Side-chain swaps in a nanobody against a bacterial HIT family protein

The target is a bacterial HIT family protein: MRAASVVCADELTMAFVDVRQFHPGHVLVIPREHVADIRELGEATGAALMTTLIRVTRAVDAAFPNEGMSLWHSIGPAAFQEVPHLHVHIHPRRTADDLLRVYPSRPSSPDRSTRDLYAERIRTFL

The starting binder is a nanobody of 126 residues: EVQLVESGGGLVQAGDSLRLSCTASGRTSGVLTVAWFRQAPGKEREFVSVIMTHFGVTDYADSVRGRFSISADSAKNTVYLQMNSLKPEDTAVYYCAVQRWHDILDAPNEEKYAHWGQGTQVTVSS

A model of the two together, with the target as the first chain:
């Protein structure tokens, strides 16, 4: 027996149609084990998750007319993560649909030296 | 550890409705996949319905599809089974159970469940 909304599953991952459909074809992909967000994701499950994302993205692209697609994962309340389990969105897009408005205005562009310092700061936690 | 408590069972007449509740406590951080099973006198325990909380993915056994509805209130860590148009054949002890890892497609497989409630009796008289 198969739940109607489930797109596919393997040993470590599962994909299903989201209850919200801004454009038809919005799918969520999750690890089956409880993982709150990508920071808790182990290597084996991460590899399986990427494989499922690739497969499902191709299927959604073929099944639903679109002018592009967005994939995203939100961590924490500031990013509007409402469900406390890692889920990656796959969503068809149309030109000017305002589905994900990344910037309300043009962001600042710091100098190269500042960006190099940001990169060095990140490297200290790798 | 997770503990499950069922409530809402009772004696009703054919055609009546009942709502069962399954409240989870303990380590309930996040998404749960919760199923209802039932066991009639002299019969093996059988799958009734399943829900993955927050995401709202559900499934039903054919014998109850259209009559029973599963839902969740994640703020209360509670899963509900709304049972409408009850028949004498629905008489059973109803158990809720939570899966070890999320597997909606194999929901009838009792080996997927880590914790079980003690059960609540539903009796439907003709």

The site combines a hydrophobic strand surface (target M14, F16, L28 and I30) with loops carrying R2 to V6, E11, R32 to H34, and V83 to H87. The binder's CDR2 covers the strands and the V83 loop, while CDR3 meets target R32 and the N-terminal residues. Numbering is sequential along each chain and follows no antibody scheme. All structures and binding outcomes here are computed predictions rather than measurements.

The first variant is H102->Y, in CDR3, where the histidine rests against target R32 and hydrogen-bonds to it through the backbone. Introduced into the starting design, the swap produces a predicted gain in binding. Tyrosine keeps those bonds and also reaches target I30 and H85, probably because its larger ring spans more surface. This becomes the working design.

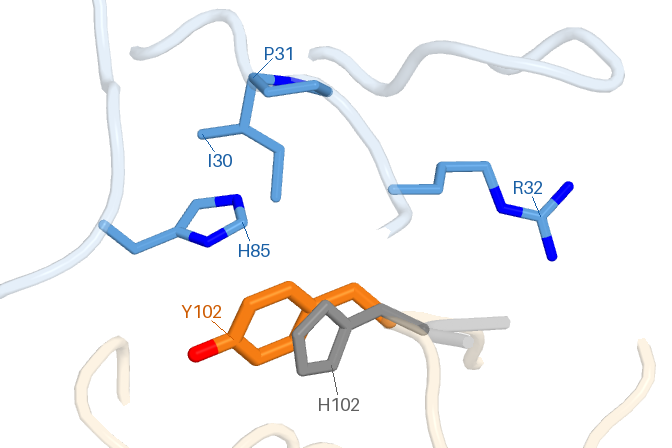
H102->Y, with the old side chain in gray, the new one in orange, and target I30, P31, R32 and H85 in blue. These views use one predicted model apiece and draw its polar contacts as dashes; some don't hold up in repeat predictions, and the text doesn't count them.

F55->Y alters a CDR2 ring nestled among target F16, L28, I30, V83, H85 and H87. As I read the prediction, it is a large loss for binding. Tyrosine retains all these neighbours except H85, but the largely hydrophobic pocket may have little room for a polar hydroxyl. F55 stays.

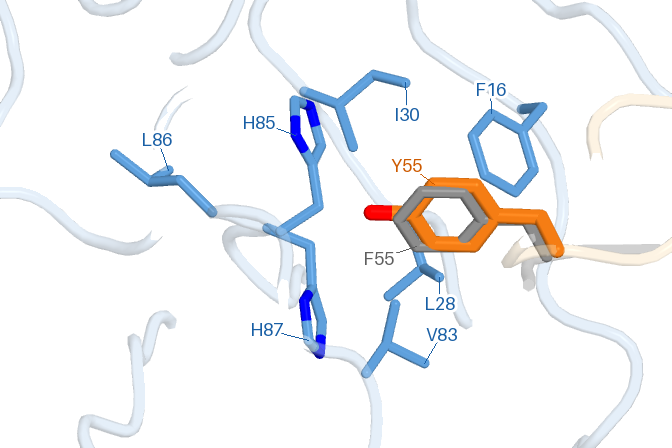
F55->Y among target F16, L28, I30, V83, H85 and H87.

T58->D/Y102->K changes a CDR2 threonine that grazes target A3 and the tyrosine lying on target I30, R32 and H85. The pair weakens predicted binding and is dropped. D58 only brushes target A3 and A4, K102 has no lasting contact, and the binder shifts, taking M52 off target M14 and F16. Repulsion between lysine and target R32 is plausible, though the two swaps cannot be separated.

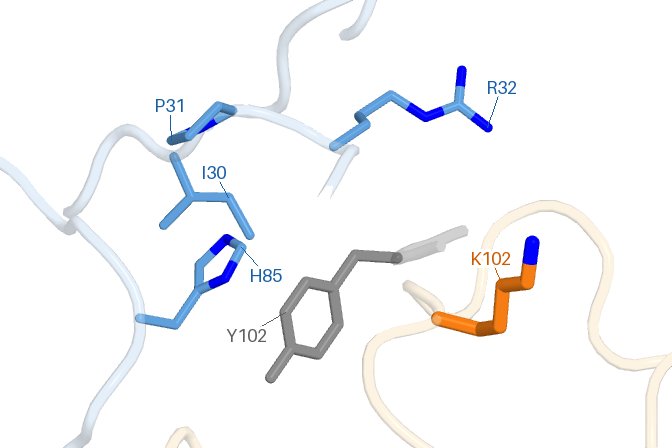
Y102->K beside target I30, P31, R32 and H85.

I104->M replaces a CDR3 residue touching target A3 and V6. This variant should bind about as well as the working design. Methionine meets the same residues, apparently as an equivalent hydrophobic partner, and the swap is not adopted.

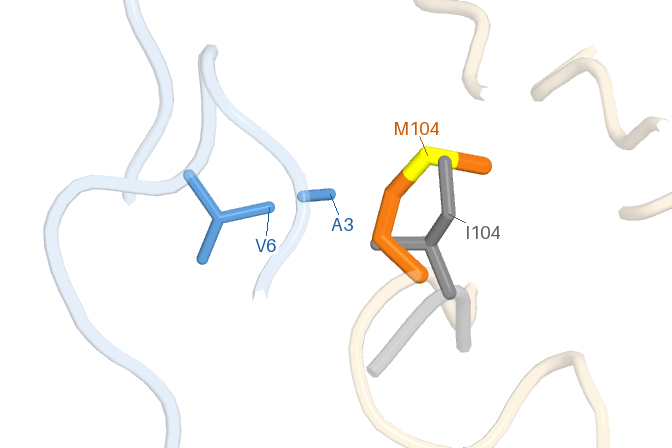
I104->M beside target A3 and V6.

W101->R removes a CDR3 ring lying against target R32 and E33. In the working design, it produces a gain in modelled binding and is carried forward. The arginine forms a salt bridge with target E11 and a hydrogen bond to its backbone, which likely outweigh the cost of sitting against the positive target R32.

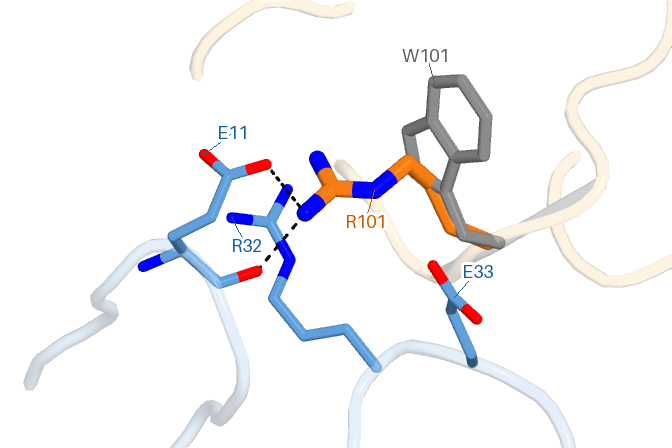
W101->R with target E11, R32 and E33.

Y102->L exchanges the ring on target I30 and H85 for a branched aliphatic group. I read the computed result as a loss for binding, so Y102 stays. Leucine preserves the backbone bonds to target R32 and still touches H85 but leaves I30, while binder I104 and L105 lose target V6 and R2 respectively. The smaller side chain may seat CDR3 less well.

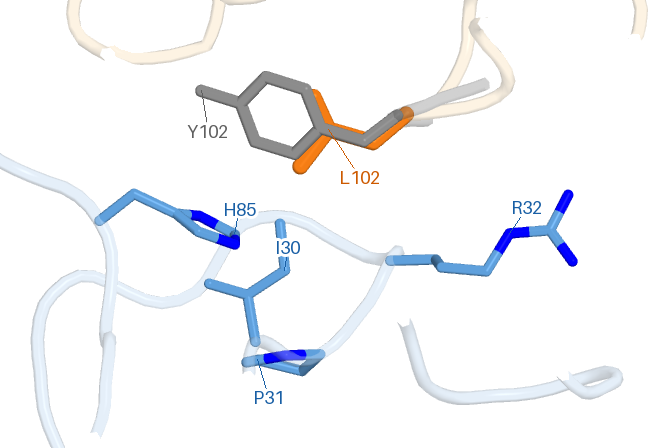
Y102->L with target I30, P31, R32 and H85.

L32->G/Y102->L combines that same swap with removal of the CDR1 side chain resting on target H34. The combination is predicted to weaken binding and is set aside. Glycine makes no stable contact, whereas L102 here reaches both target I30 and H85. Losing the H34 contact may contribute, but L102 is already unfavourable alone.

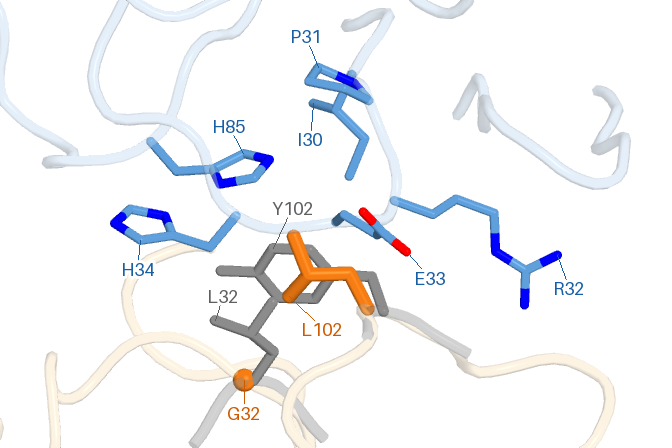
L32->G/Y102->L with target I30 to H34 and H85.

D103->N/L105->D neutralises an aspartate salt-bridged to target R32 and puts a charge where leucine touches target R2, A3 and V6. The variant should bind much as the working design does, and it is not kept. N103 only skims target M14 and R32, while D105 takes over the salt bridge. Moving the charge seems to trade one interaction for a similar one.

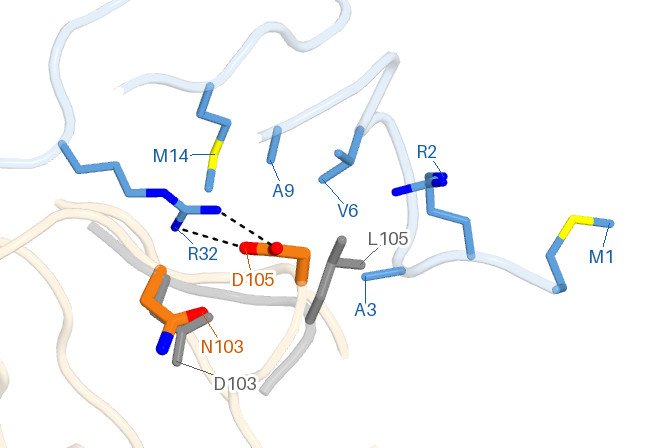
D103->N/L105->D near target R2, A3, V6, M14 and R32.

R101->K/Y102->L replaces both the arginine paired with target E11 and the tyrosine on target I30 and H85. Introduced into the working design, these swaps produce a predicted loss in binding and are discarded. K101 lies against target E33 without the E11 bonds, and L102 holds only target R32. Lysine may be a poor substitute for the branched, hydrogen-bonding tip of arginine, although L102 could explain the loss by itself.

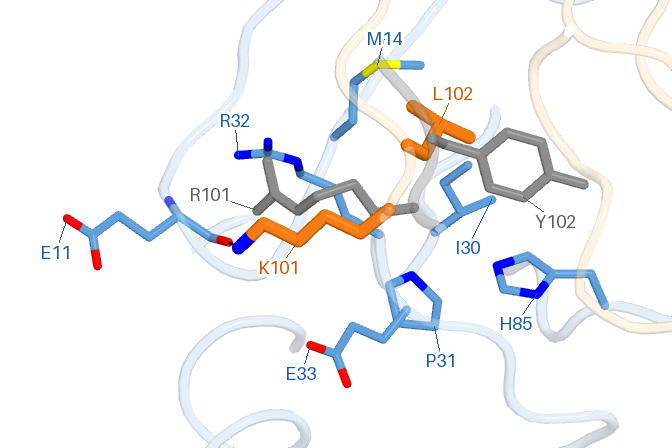
R101->K/Y102->L near target E11, I30, R32, E33 and H85.

P108->D changes a CDR3 proline with no persistent target contact. To my eye, the prediction makes this a non-event for binding. Aspartate also finds no partner, presumably because the position lies outside the interface, and proline remains.

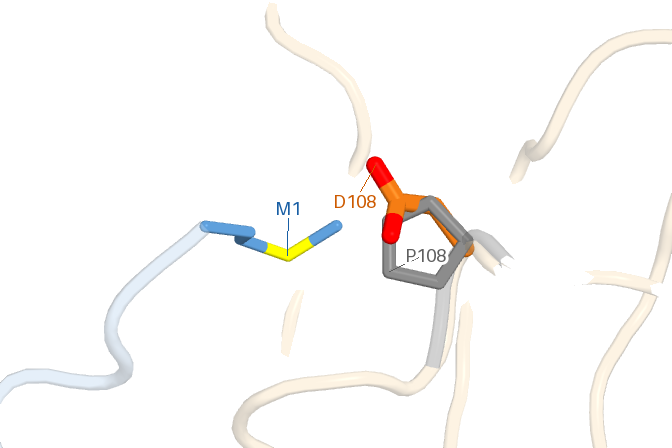
P108->D with target M1.

Y102->H restores the original residue where tyrosine covers target I30 and H85. The reversion weakens computed binding and is not retained. Histidine keeps the backbone bonds and touches target I30 and R32 but misses H85, again suggesting that the larger ring fits better.

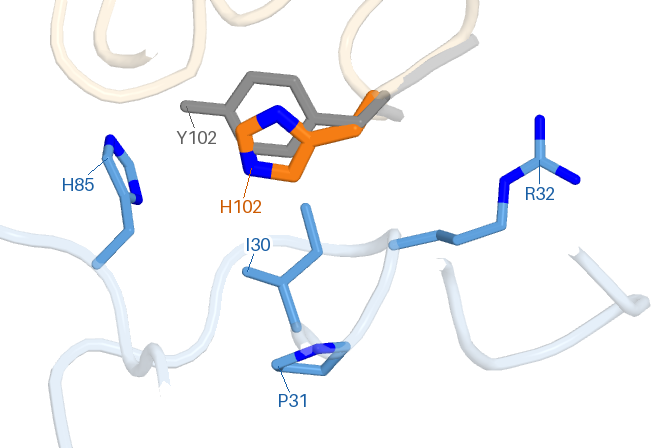
Y102->H beside target I30, P31, R32 and H85.

V57->F/Y102->Q enlarges a CDR2 valine on target F16 and replaces the ring on target I30 and H85. This variant should bind far less tightly than the working design, which is left unchanged. F57 adds target A4 and V19, and Q102 keeps the tyrosine's partners, yet binder M52 loses target F16 and I104 loses target A3 and V6. Bulk at 57 may displace its neighbours, or flexible glutamine may pack poorly; neither swap is tested alone.

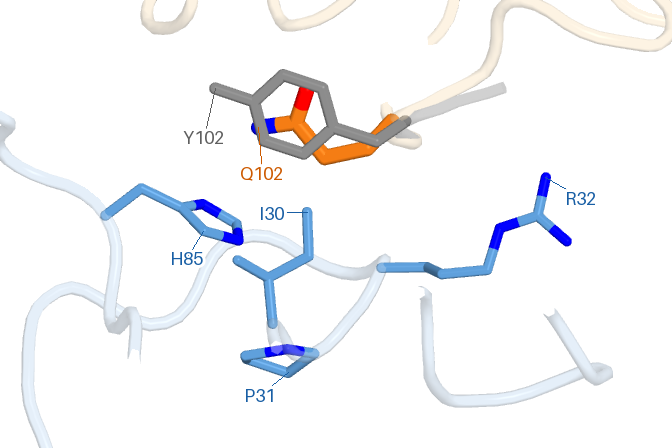
Y102->Q beside target I30, P31, R32 and H85.

I104->L/L105->D changes adjacent residues that both touch target A3 and V6, with L105 also reaching target R2. Placed in the working design, the pair produces a predicted gain in binding and is carried forward. L104 keeps A3 and V6, while D105 lies against R2 and V6 and forms a salt bridge with target R32. With D103 present this time, two carboxylates engage that arginine. This is a likely source of the gain, though L104 may share the credit.

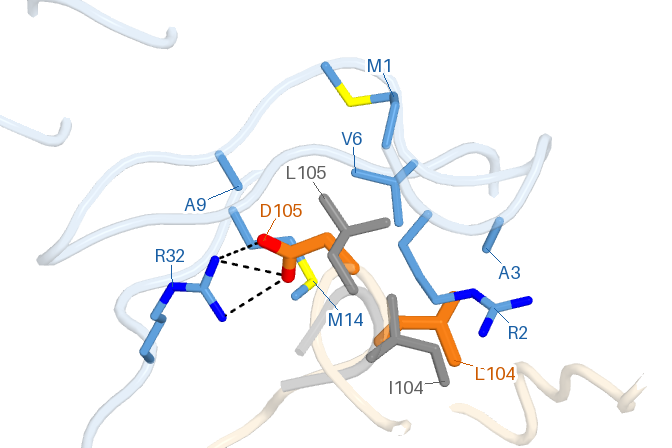
I104->L/L105->D near target R2, A3, V6 and R32.

L32->P/D103->N alters the leucine on target H34 and one of the aspartates paired with target R32. I take the modelled outcome as a loss for binding, and neither swap is kept. Proline has no lasting contact and N103 gives up the salt bridge. Either change could be responsible, and a new bridge from binder R101 to target E33 apparently fails to compensate.

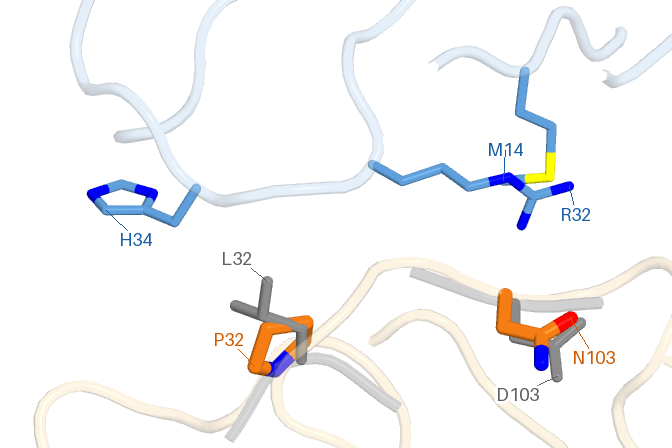
L32->P/D103->N with target M14, R32 and H34.

L32->R changes only the binder leucine that rests on target H34. The swap is predicted to weaken binding, so leucine stays. The new arginine still touches H34 and adds a hydrogen bond to it, and binder R101 gains a bridge to target E33, so the contacts do not explain the result.

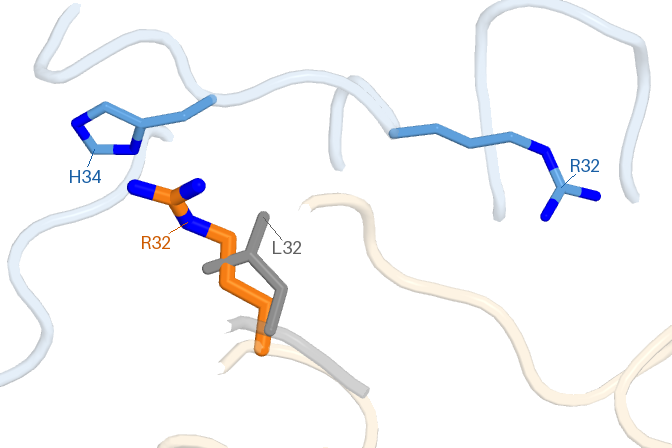
Binder L32->R beside target R32 and H34.

The best design overall carries W101->R/H102->Y/I104->L/L105->D. It is predicted to bind far better than the starting nanobody, and its interface is modelled with confidence.

Its sequence is: EVQLVESGGGLVQAGDSLRLSCTASGRTSGVLTVAWFRQAPGKEREFVSVIMTHFGVTDYADSVRGRFSISADSAKNTVYLQMNSLKPEDTAVYYCAVQRRYDLDDAPNEEKYAHWGQGTQVTVSS

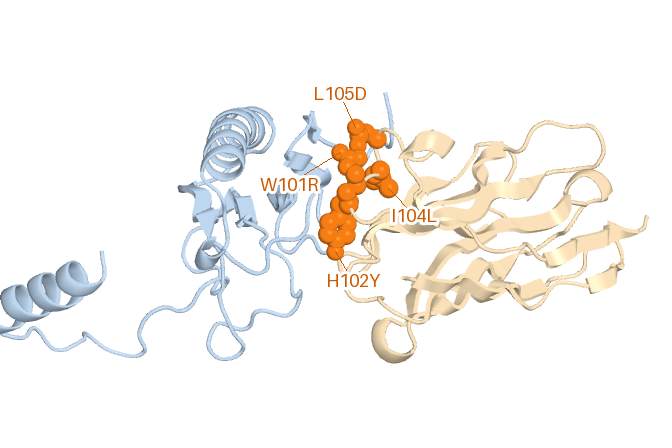
The whole final complex, with the target in pale blue, the binder in pale orange, and side chains that differ from the start as orange spheres.

Against this target, the predictions favour a hydrophobic CDR2 beside a CDR3 that combines packing with complementary charge. Binder F55 occupies the pocket around target F16, L28 and I30, supported by binder M52, H54 and V57. Position 102 does best as tyrosine, covering target I30 and H85 while its backbone bonds to R32. Aspartates at 103 and 105 pair with that same arginine, and an aliphatic residue at 104 covers target A3 and V6. Arginine is preferred to tryptophan at 101, near target E11 and E33, although its E11 bridge is absent from the final model. Leucine suits binder position 32, against target H34. The predictions argue against a hydroxyl on the ring at 55, histidine or leucine at 102, and arginine at binder 32. Less certainly, since the evidence comes from paired swaps, they also discourage lysine or glutamine at 102, extra bulk at 57, and reducing the negative charge around target R32.